Designing a minibinder against orotidine 5'-phosphate decarboxylase

The target was orotidine 5'-phosphate decarboxylase from Euryarchaeota.

Target sequence: MRSRRVDVMDVMNRLILAMDLMNRDDALRVTGEVREYIDTVKIGYPLVLSEGMDIIAEFRKRFGCRIIADFKVADIPETNEKICRATFKAGADAIIVHGFRGADSVRACLNVAEEMGREVFLLTEMSHPGAEMFIQGAADEIARMGVDLGVKNYVGPSTRPERLSRLREIIGQDSFLISPGVGAQGGDPGETLRFADAIIVGRSIYLADNPAAAAAGIIESIKDLLNP

Starting binder sequence: MEREREEKKAEIRELIREVGKRPEAKPAADELKKEVEKMEDPARILRKARRMIREGLITFDEYQQFRQLLIELRALQ

Here is the predicted structure of the unmutated complex.
Amino acid sequence: MRSRRVDVMDVMNRLILAMDLMNRDDALRVTGEVREYIDTVKIGYPLVLSEGMDIIAEFRKRFGCRIIADFKVADIPETNEKICRATFKAGADAIIVHGFRGADSVRACLNVAEEMGREVFLLTEMSHPGAEMFIQGAADEIARMGVDLGVKNYVGPSTRPERLSRLREIIGQDSFLISPGVGAQGGDPGETLRFADAIIVGRSIYLADNPAAAAAGIIESIKDLLNP
Amino acid sequence: MEREREEKKAEIRELIREVGKRPEAKPAADELKKEVEKMEDPARILRKARRMIREGLITFDEYQQFRQLLIELRALQ
């Protein structure tokens, strides 16, 4: 598995499950119920801080899925190296890294990922209203920095199609782009998937009465919008 | 094993041919055909398919078939 992670980044059904439940048994149940629809799960601090880092290895062993550790790593180079190394050792296939700490901090993550045969996703901006205070103004420069560093995978916003289009323009056609924040109130999945390679969906799946039906419905919606 | 690999390659070629019947997709399909004939870099093939679905040049079902066939081909190595 580790030797094949660099060949190509792809995501089944262009859908990533964001698993932010804080209880192990609930997280495992929901993920198992939707496993036939997804092969990639994003796990962040809500689950890891609640249940420990071993949950990552358990997800990989139980479901055979690719794990993106959404830790938004944002420290100095030496600390970023340690965080990335520990996260990949725990079994994550990829880690999300904040770009605003600058090139040396991002390069530290890229170096560890290269050494261990894993992936980095560069986060250039965030979708919540508070992002406009500081991060938004630097987003294009962060994206350009990523290109200069050789970053291949990016996380972009879904609620602003013009920002997603701009990000795609900067990173090029071959870079892998995923977009969070898609949901009932969020952006148009069809519009998002014109620029992103996959969408990330959380609450609409894991809080649904029937998570499998919710995931299937999202996939059918994507299919209808892309196959007119 | 070698026979199975050739069968999977043939399935990929057929999918590309069907995509190329649409005039708007033909230039991209022709480029993809060249990559598959070489069969040297599956990652390039998937990256081109990702671009094609974003641009509306292949359908969701065609992309999923392409992805699955390449996964199966790699497993037969």

Every structure and outcome here was computed, with modelled interfaces taking the place of laboratory measurements.

Round 1 changed binder glutamate 55 to lysine. The glutamate, in helix 3, only grazed the target's Gln173. Predicted affinity fell sharply, and the variant could not be placed reliably on the target. So marginal a contact did not explain the loss, and the starting sequence remained the working design.

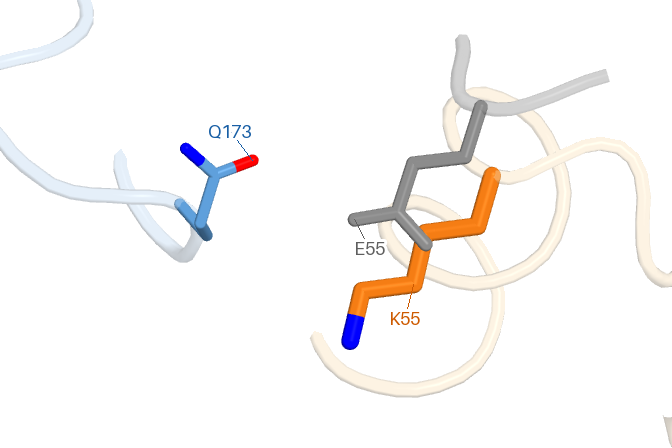
Binder glutamate 55 to lysine beside target Gln173, with the old side chain gray, the new one orange and target residues blue. These views use one predicted model apiece and draw its polar contacts as dashes; the discussion ignores those that don't recur across predictions.

Round 2 changed binder glutamate 24 to lysine, at a helix 2 position with no steady target contact. This was predicted to improve binding. Lys24 lay against the target's C-terminal Pro228 and hydrogen-bonded to its backbone, probably because a long, positive side chain suits the exposed oxygens at a chain's end. The pose also shifted: binder Gly56 and Thr59 reached target Asn227 and Leu226, while binder Phe60 left target Ile222 and Lys223 and gained Arg14. Lys24 entered the working design.

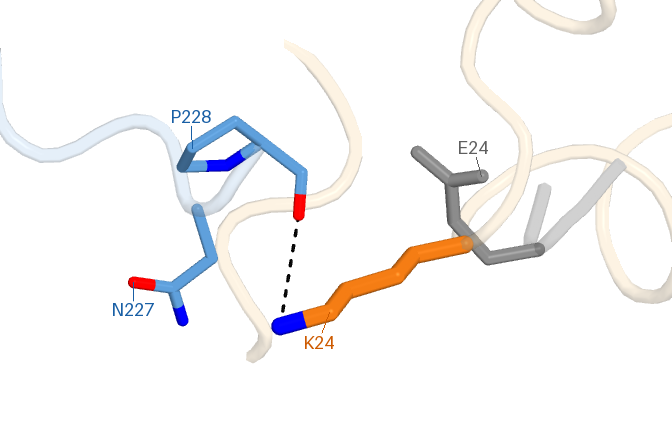
Binder glutamate 24 to lysine, with target Asn227 and Pro228.

Round 3 changed binder lysine 24 to isoleucine and arginine 50 to valine. The lysine held target Pro228, while the arginine, in helix 3, hydrogen-bonded to the backbones of target Met9 and Asp174 and rested against Phe176. The pair was expected to reduce affinity greatly, and no trustworthy complex emerged. Neither hydrocarbon side chain could supply the former hydrogen bonds, a plausible cause, though the blame could not be divided. Both changes were dropped.

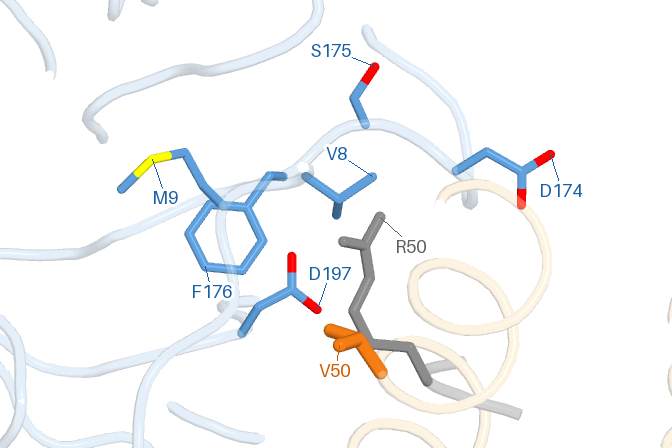
Binder arginine 50 to valine, with target Met9, Asp174, Phe176 and their neighbours.

Round 4 changed binder glutamine 64 to asparagine and arginine 74 to alanine, both in helix 4. The glutamine brushed target Asp10, and the arginine had no stable partner. Predicted affinity hardly moved. Asn64 only skimmed target Asn13, and Ala74 stayed free. Binder Phe60 gained contact with target Lys223 and binder Tyr63 with target Asp10, apparently to no net benefit, so the pair was not kept.

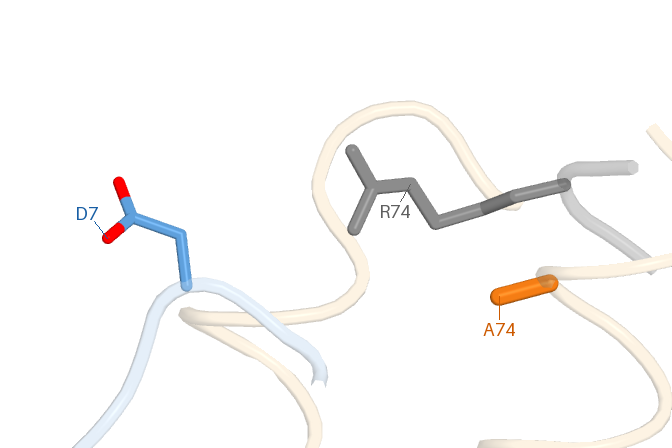
Binder arginine 74 to alanine, near target Asp7.

Round 5 changed binder arginine 22 to glutamine and aspartate 61 to asparagine. The arginine, in a loop, leaned on target Leu226, and the aspartate, in helix 4, lightly touched target Lys223. Together the changes were predicted to weaken binding severely, leaving the binder's placement uncertain. Losing the arginine's reach or the aspartate's attraction to lysine might have mattered, but neither was tested alone. The working design stood.

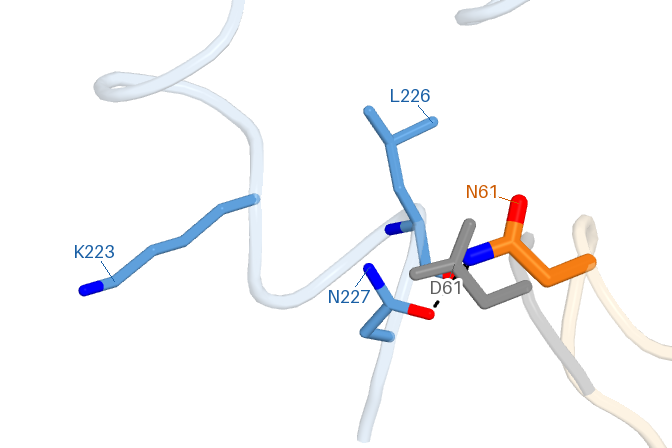
Binder aspartate 61 to asparagine, with target Lys223, Leu226 and Asn227.

Round 6 changed binder alanine 75 to glutamate, late in helix 4, where the alanine had no lasting target contact. Predicted binding was essentially unchanged. The glutamate found no partner either, presumably facing solvent, and was set aside.

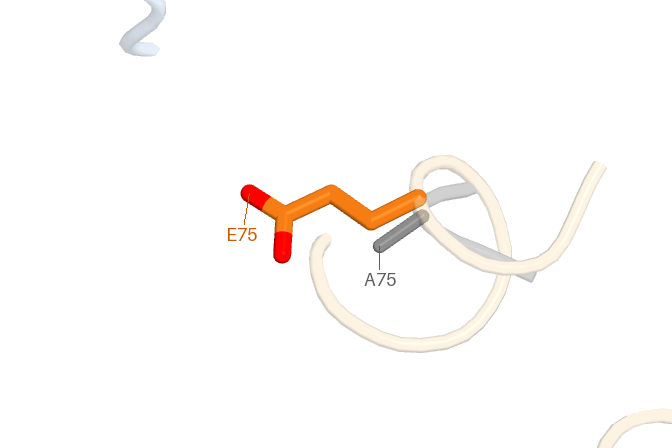
Binder alanine 75 to glutamate, with no target residue close enough to draw.

Round 7 changed binder phenylalanine 60 to leucine. The ring, early in helix 4, sat against target Met12, Asn13 and Arg14. Predicted affinity rose. Leu60 kept Asn13 and Arg14 and met target Lys223, adding a hydrogen bond between their backbones, while binder Arg67 gained a salt bridge to target Asp39. A smaller hydrophobic side chain may have let the helix settle more closely. Leu60 was carried forward.

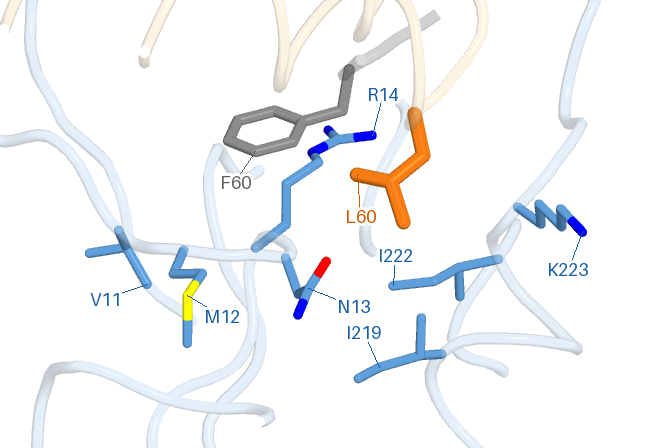
Binder phenylalanine 60 to leucine, with target Met12, Asn13, Arg14, Lys223 and nearby residues.

Round 8 changed binder glutamate 40 to isoleucine, in a loop that made no steady target contact at this position. The change was predicted to impair binding greatly, with no dependable binding arrangement, and was discarded. Contacts offered no explanation, although a branched hydrophobic residue might have disturbed the loop leading into helix 3.

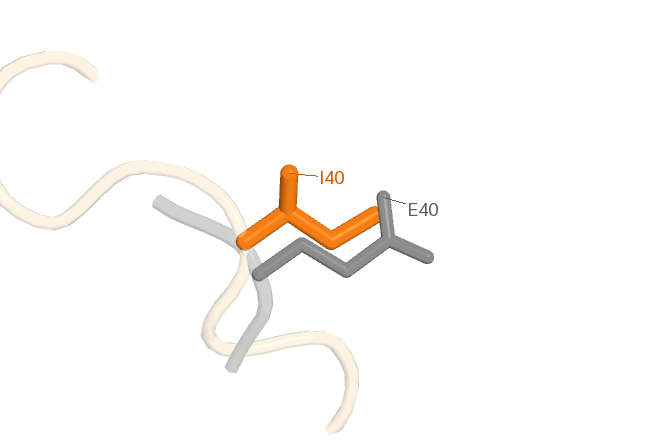
Binder glutamate 40 to isoleucine, laid onto the earlier design's pose, with no target residue close enough to draw.

Round 9 again changed binder glutamine 64 to asparagine and arginine 74 to alanine. The glutamine now hydrogen-bonded to the backbone of target Asn13, and the arginine just reached target Val6. The pair was expected to enhance affinity. Asn64 nestled against target Asn13, hydrogen-bonding to both its backbone and side chain, and Ala74 touched target Arg5. Binder Asp61 gained a salt bridge to target Lys223, though binder Arg67 lost its close packing against target Asp10.

The shorter amide may have fitted better, or removing a positive charge near target Arg5 may have helped; neither change could be credited alone. Only Leu60 distinguished this variant from that of round 4, suggesting that the benefit depended on how helix 4 was seated. Both changes joined the working design.

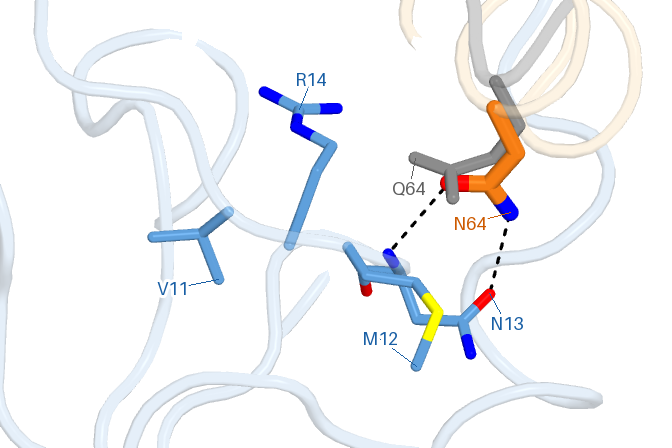
Binder glutamine 64 to asparagine, with target Val11, Met12, Asn13 and Arg14.

Round 10 changed binder arginine 51 to tryptophan, in helix 3, where the arginine lay alongside target Gln173. Predicted affinity held about level. The tryptophan made the same contact, so its large ring seemed to offer nothing extra, and the arginine stayed.

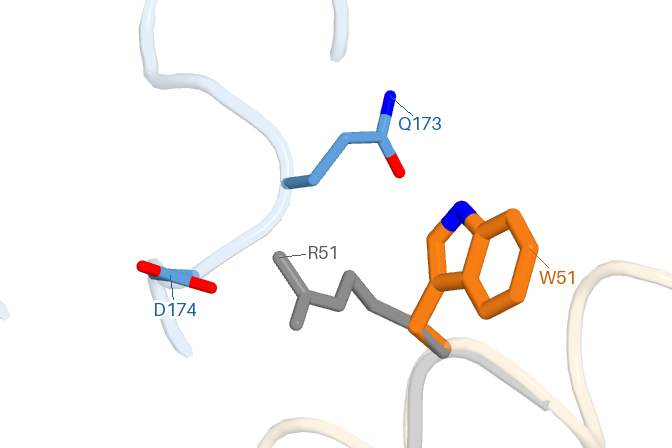
Binder arginine 51 to tryptophan, with target Gln173 and Asp174.

Round 11 changed binder arginine 67 to isoleucine. From helix 4, the arginine formed salt bridges with target Asp10 and Asp39 and pressed against Met12. Predicted affinity fell steeply, and the modelled complex became unreliable. Isoleucine probably lacked the length and charge that this acidic patch called for. Arg67 was retained.

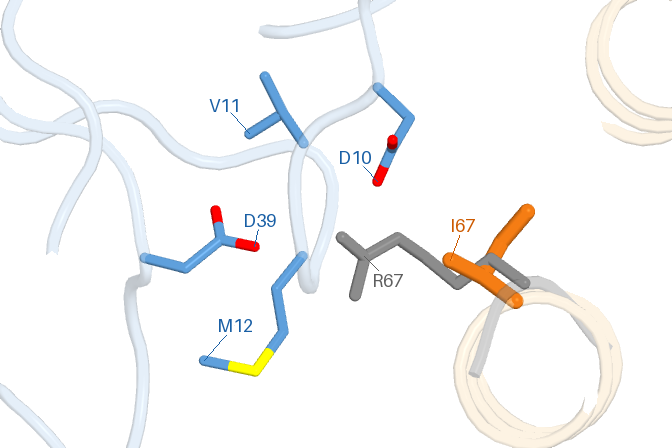
Binder arginine 67 to isoleucine, laid onto the earlier design's pose, with target Asp10, Val11, Met12 and Asp39.

Round 12 changed binder glutamate 55 to lysine and glutamine 77 to leucine. The glutamate's backbone now hydrogen-bonded to target Asn227, while the glutamine, at the binder's tail, had no regular contact. The pair was predicted to leave binding much as it was. Lys55 preserved the bond, which needed no particular side chain, Leu77 stayed free, and binder Ala74 picked up target Val6. The contacts did not show why lysine was tolerated here but not in round 1. Neither change was adopted.

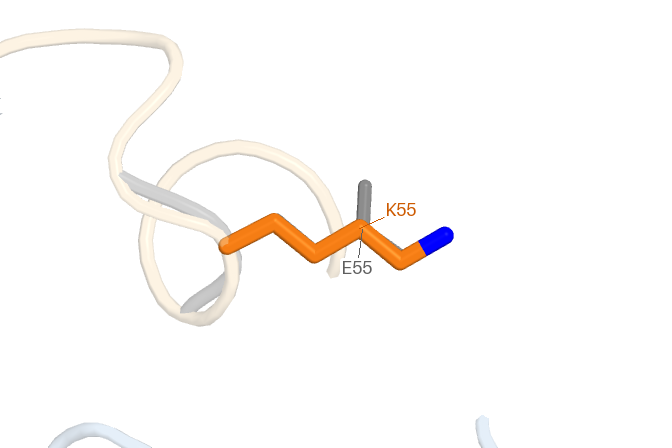
Binder glutamate 55 to lysine, with no target residue close enough to draw.

Round 13 changed binder arginine 50 to lysine. The arginine still linked the backbones of target Met9 and Asp174 and lay against Phe176. This was expected to reduce affinity drastically, and no convincing placement was found. Since lysine kept the charge, the position probably needed arginine's flat guanidinium group, which can donate hydrogen bonds in several directions. That reading also fitted the valine of round 3. Arg50 stayed.

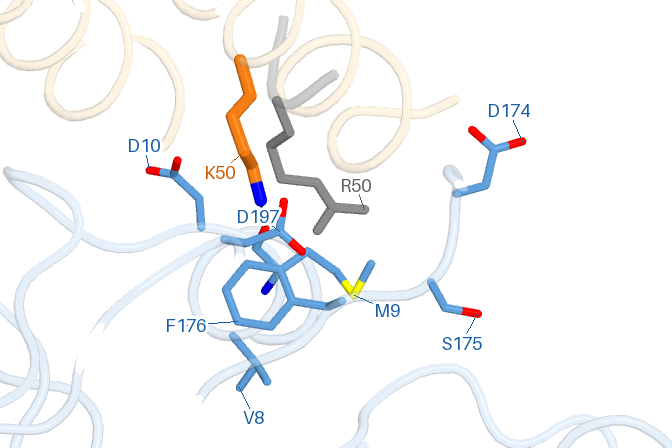
Binder arginine 50 to lysine, with target Met9, Asp174, Phe176 and their neighbours.

Round 14 returned to changing binder alanine 75 to glutamate, the alanine still lacking a steady partner. Predicted affinity neither rose nor fell appreciably. The glutamate now touched target Arg5 but formed no salt bridge, and this peripheral contact seemed to count for little. The working design kept alanine.

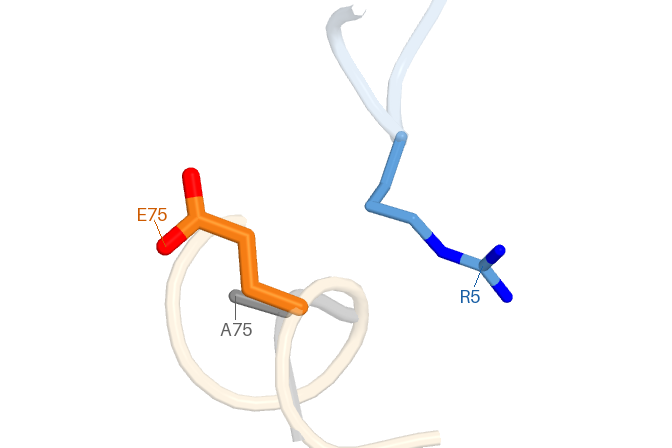
Binder alanine 75 to glutamate, with target Arg5.

Round 15 changed binder arginine 54 to asparagine. This helix 3 arginine formed a salt bridge with target Asp197, hydrogen-bonded to the backbone and side chain of Gln173, and lay against Arg194, Phe195 and the like-charged Arg168. The change was predicted to weaken binding greatly. Asn54 hydrogen-bonded to target Arg14 and Asp197 but lost the rest. The arginine's reach and salt bridge apparently outweighed any repulsion from Arg168, and it was kept.

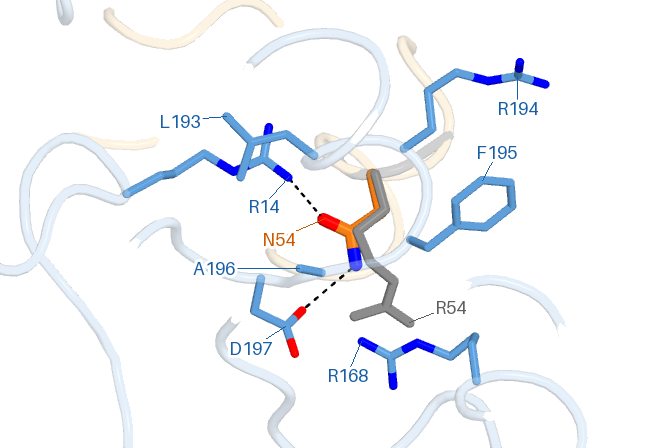
Binder arginine 54 to asparagine, with target Arg14, Arg168, Arg194, Phe195, Asp197 and adjacent residues.

Round 16 changed binder glutamate 11 to glutamine, at a helix 1 position with no consistent target contact. No real difference in binding was predicted. The glutamine also stayed clear of the target, so the charge probably mattered little, and the change was not taken up.

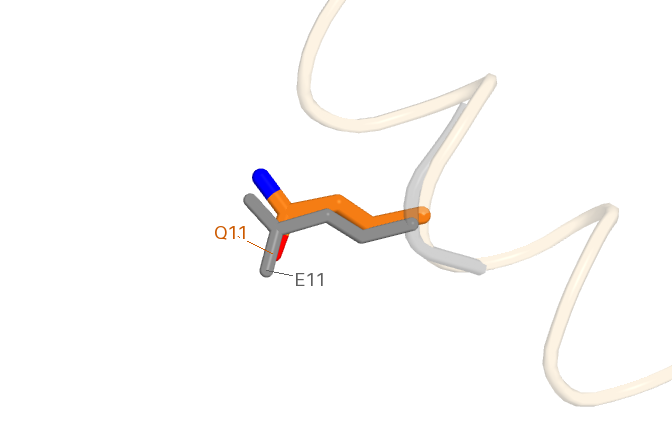
Binder glutamate 11 to glutamine, with no target residue close enough to draw.

Round 17 changed binder arginine 51 to tryptophan and glutamate 55 to lysine. The arginine touched target Gln173, and the glutamate's backbone bonded to target Asn227. Predicted affinity fell heavily, no well-defined complex was obtained, and the pair was dropped. Each change had been tolerated on this working design, the lysine alongside Leu77. The contacts did not account for the difference, but these residues sat a helical turn apart and may have stabilized the helix through an attraction between their opposite charges.

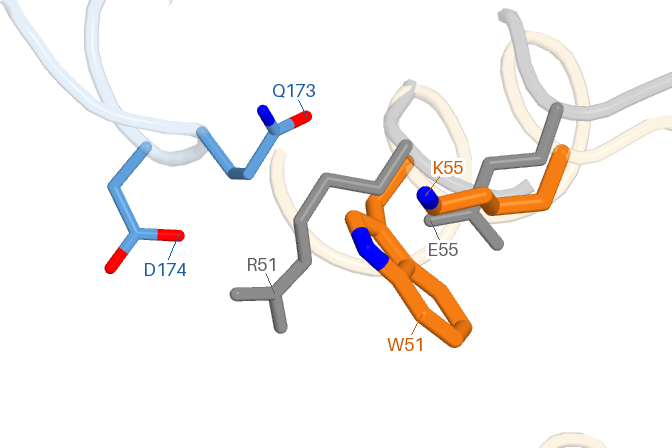
Binder arginine 51 to tryptophan and glutamate 55 to lysine, with target Gln173 and Asp174.

Round 18 changed binder leucine 15 to valine, in helix 1, and alanine 75 to glutamate. Neither original residue had a steady hold on the target. Predicted affinity stayed about the same. Val15 remained away from the interface and Glu75 again touched target Arg5, seemingly to little effect. Neither was kept.

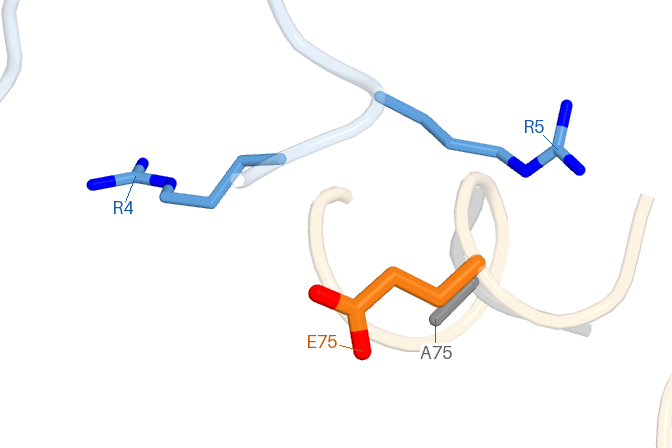
Binder alanine 75 to glutamate, with target Arg4 and Arg5.

The best design was the working design from round 9, carrying Lys24, Leu60, Asn64 and Ala74. It had a confidently modelled interface and was predicted to bind far more strongly than the starting binder.

Final binder sequence: MEREREEKKAEIRELIREVGKRPKAKPAADELKKEVEKMEDPARILRKARRMIREGLITLDEYNQFRQLLIELAALQ

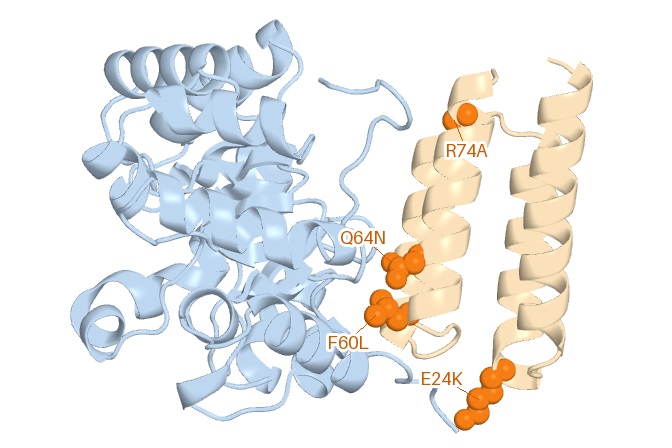
The whole final complex, with the target pale blue, the binder pale orange and side chains that differ from the start as orange spheres.

Against this target, the predictions favored a binder anchored by arginines: Arg50 for the backbones of target Met9 and Asp174, Arg54 for target Gln173 and Asp197, and Arg67 for target Asp10 and Asp39. Around that core they favored lysine at binder position 24 to reach the target's C-terminus, and leucine over phenylalanine at 60, between target Asn13 and Lys223. With that leucine in place, they favored the short amide of Asn64, facing target Asn13, together with a small Ala74.

The predictions argued against replacing the anchoring arginines, even with lysine at position 50, and against isoleucine at binder position 40 or neutralizing binder Arg22 and Asp61 together. Lysine at binder position 55 was risky and never brought a predicted gain, while the changes tried at binder positions 11, 15 and 75 made little difference.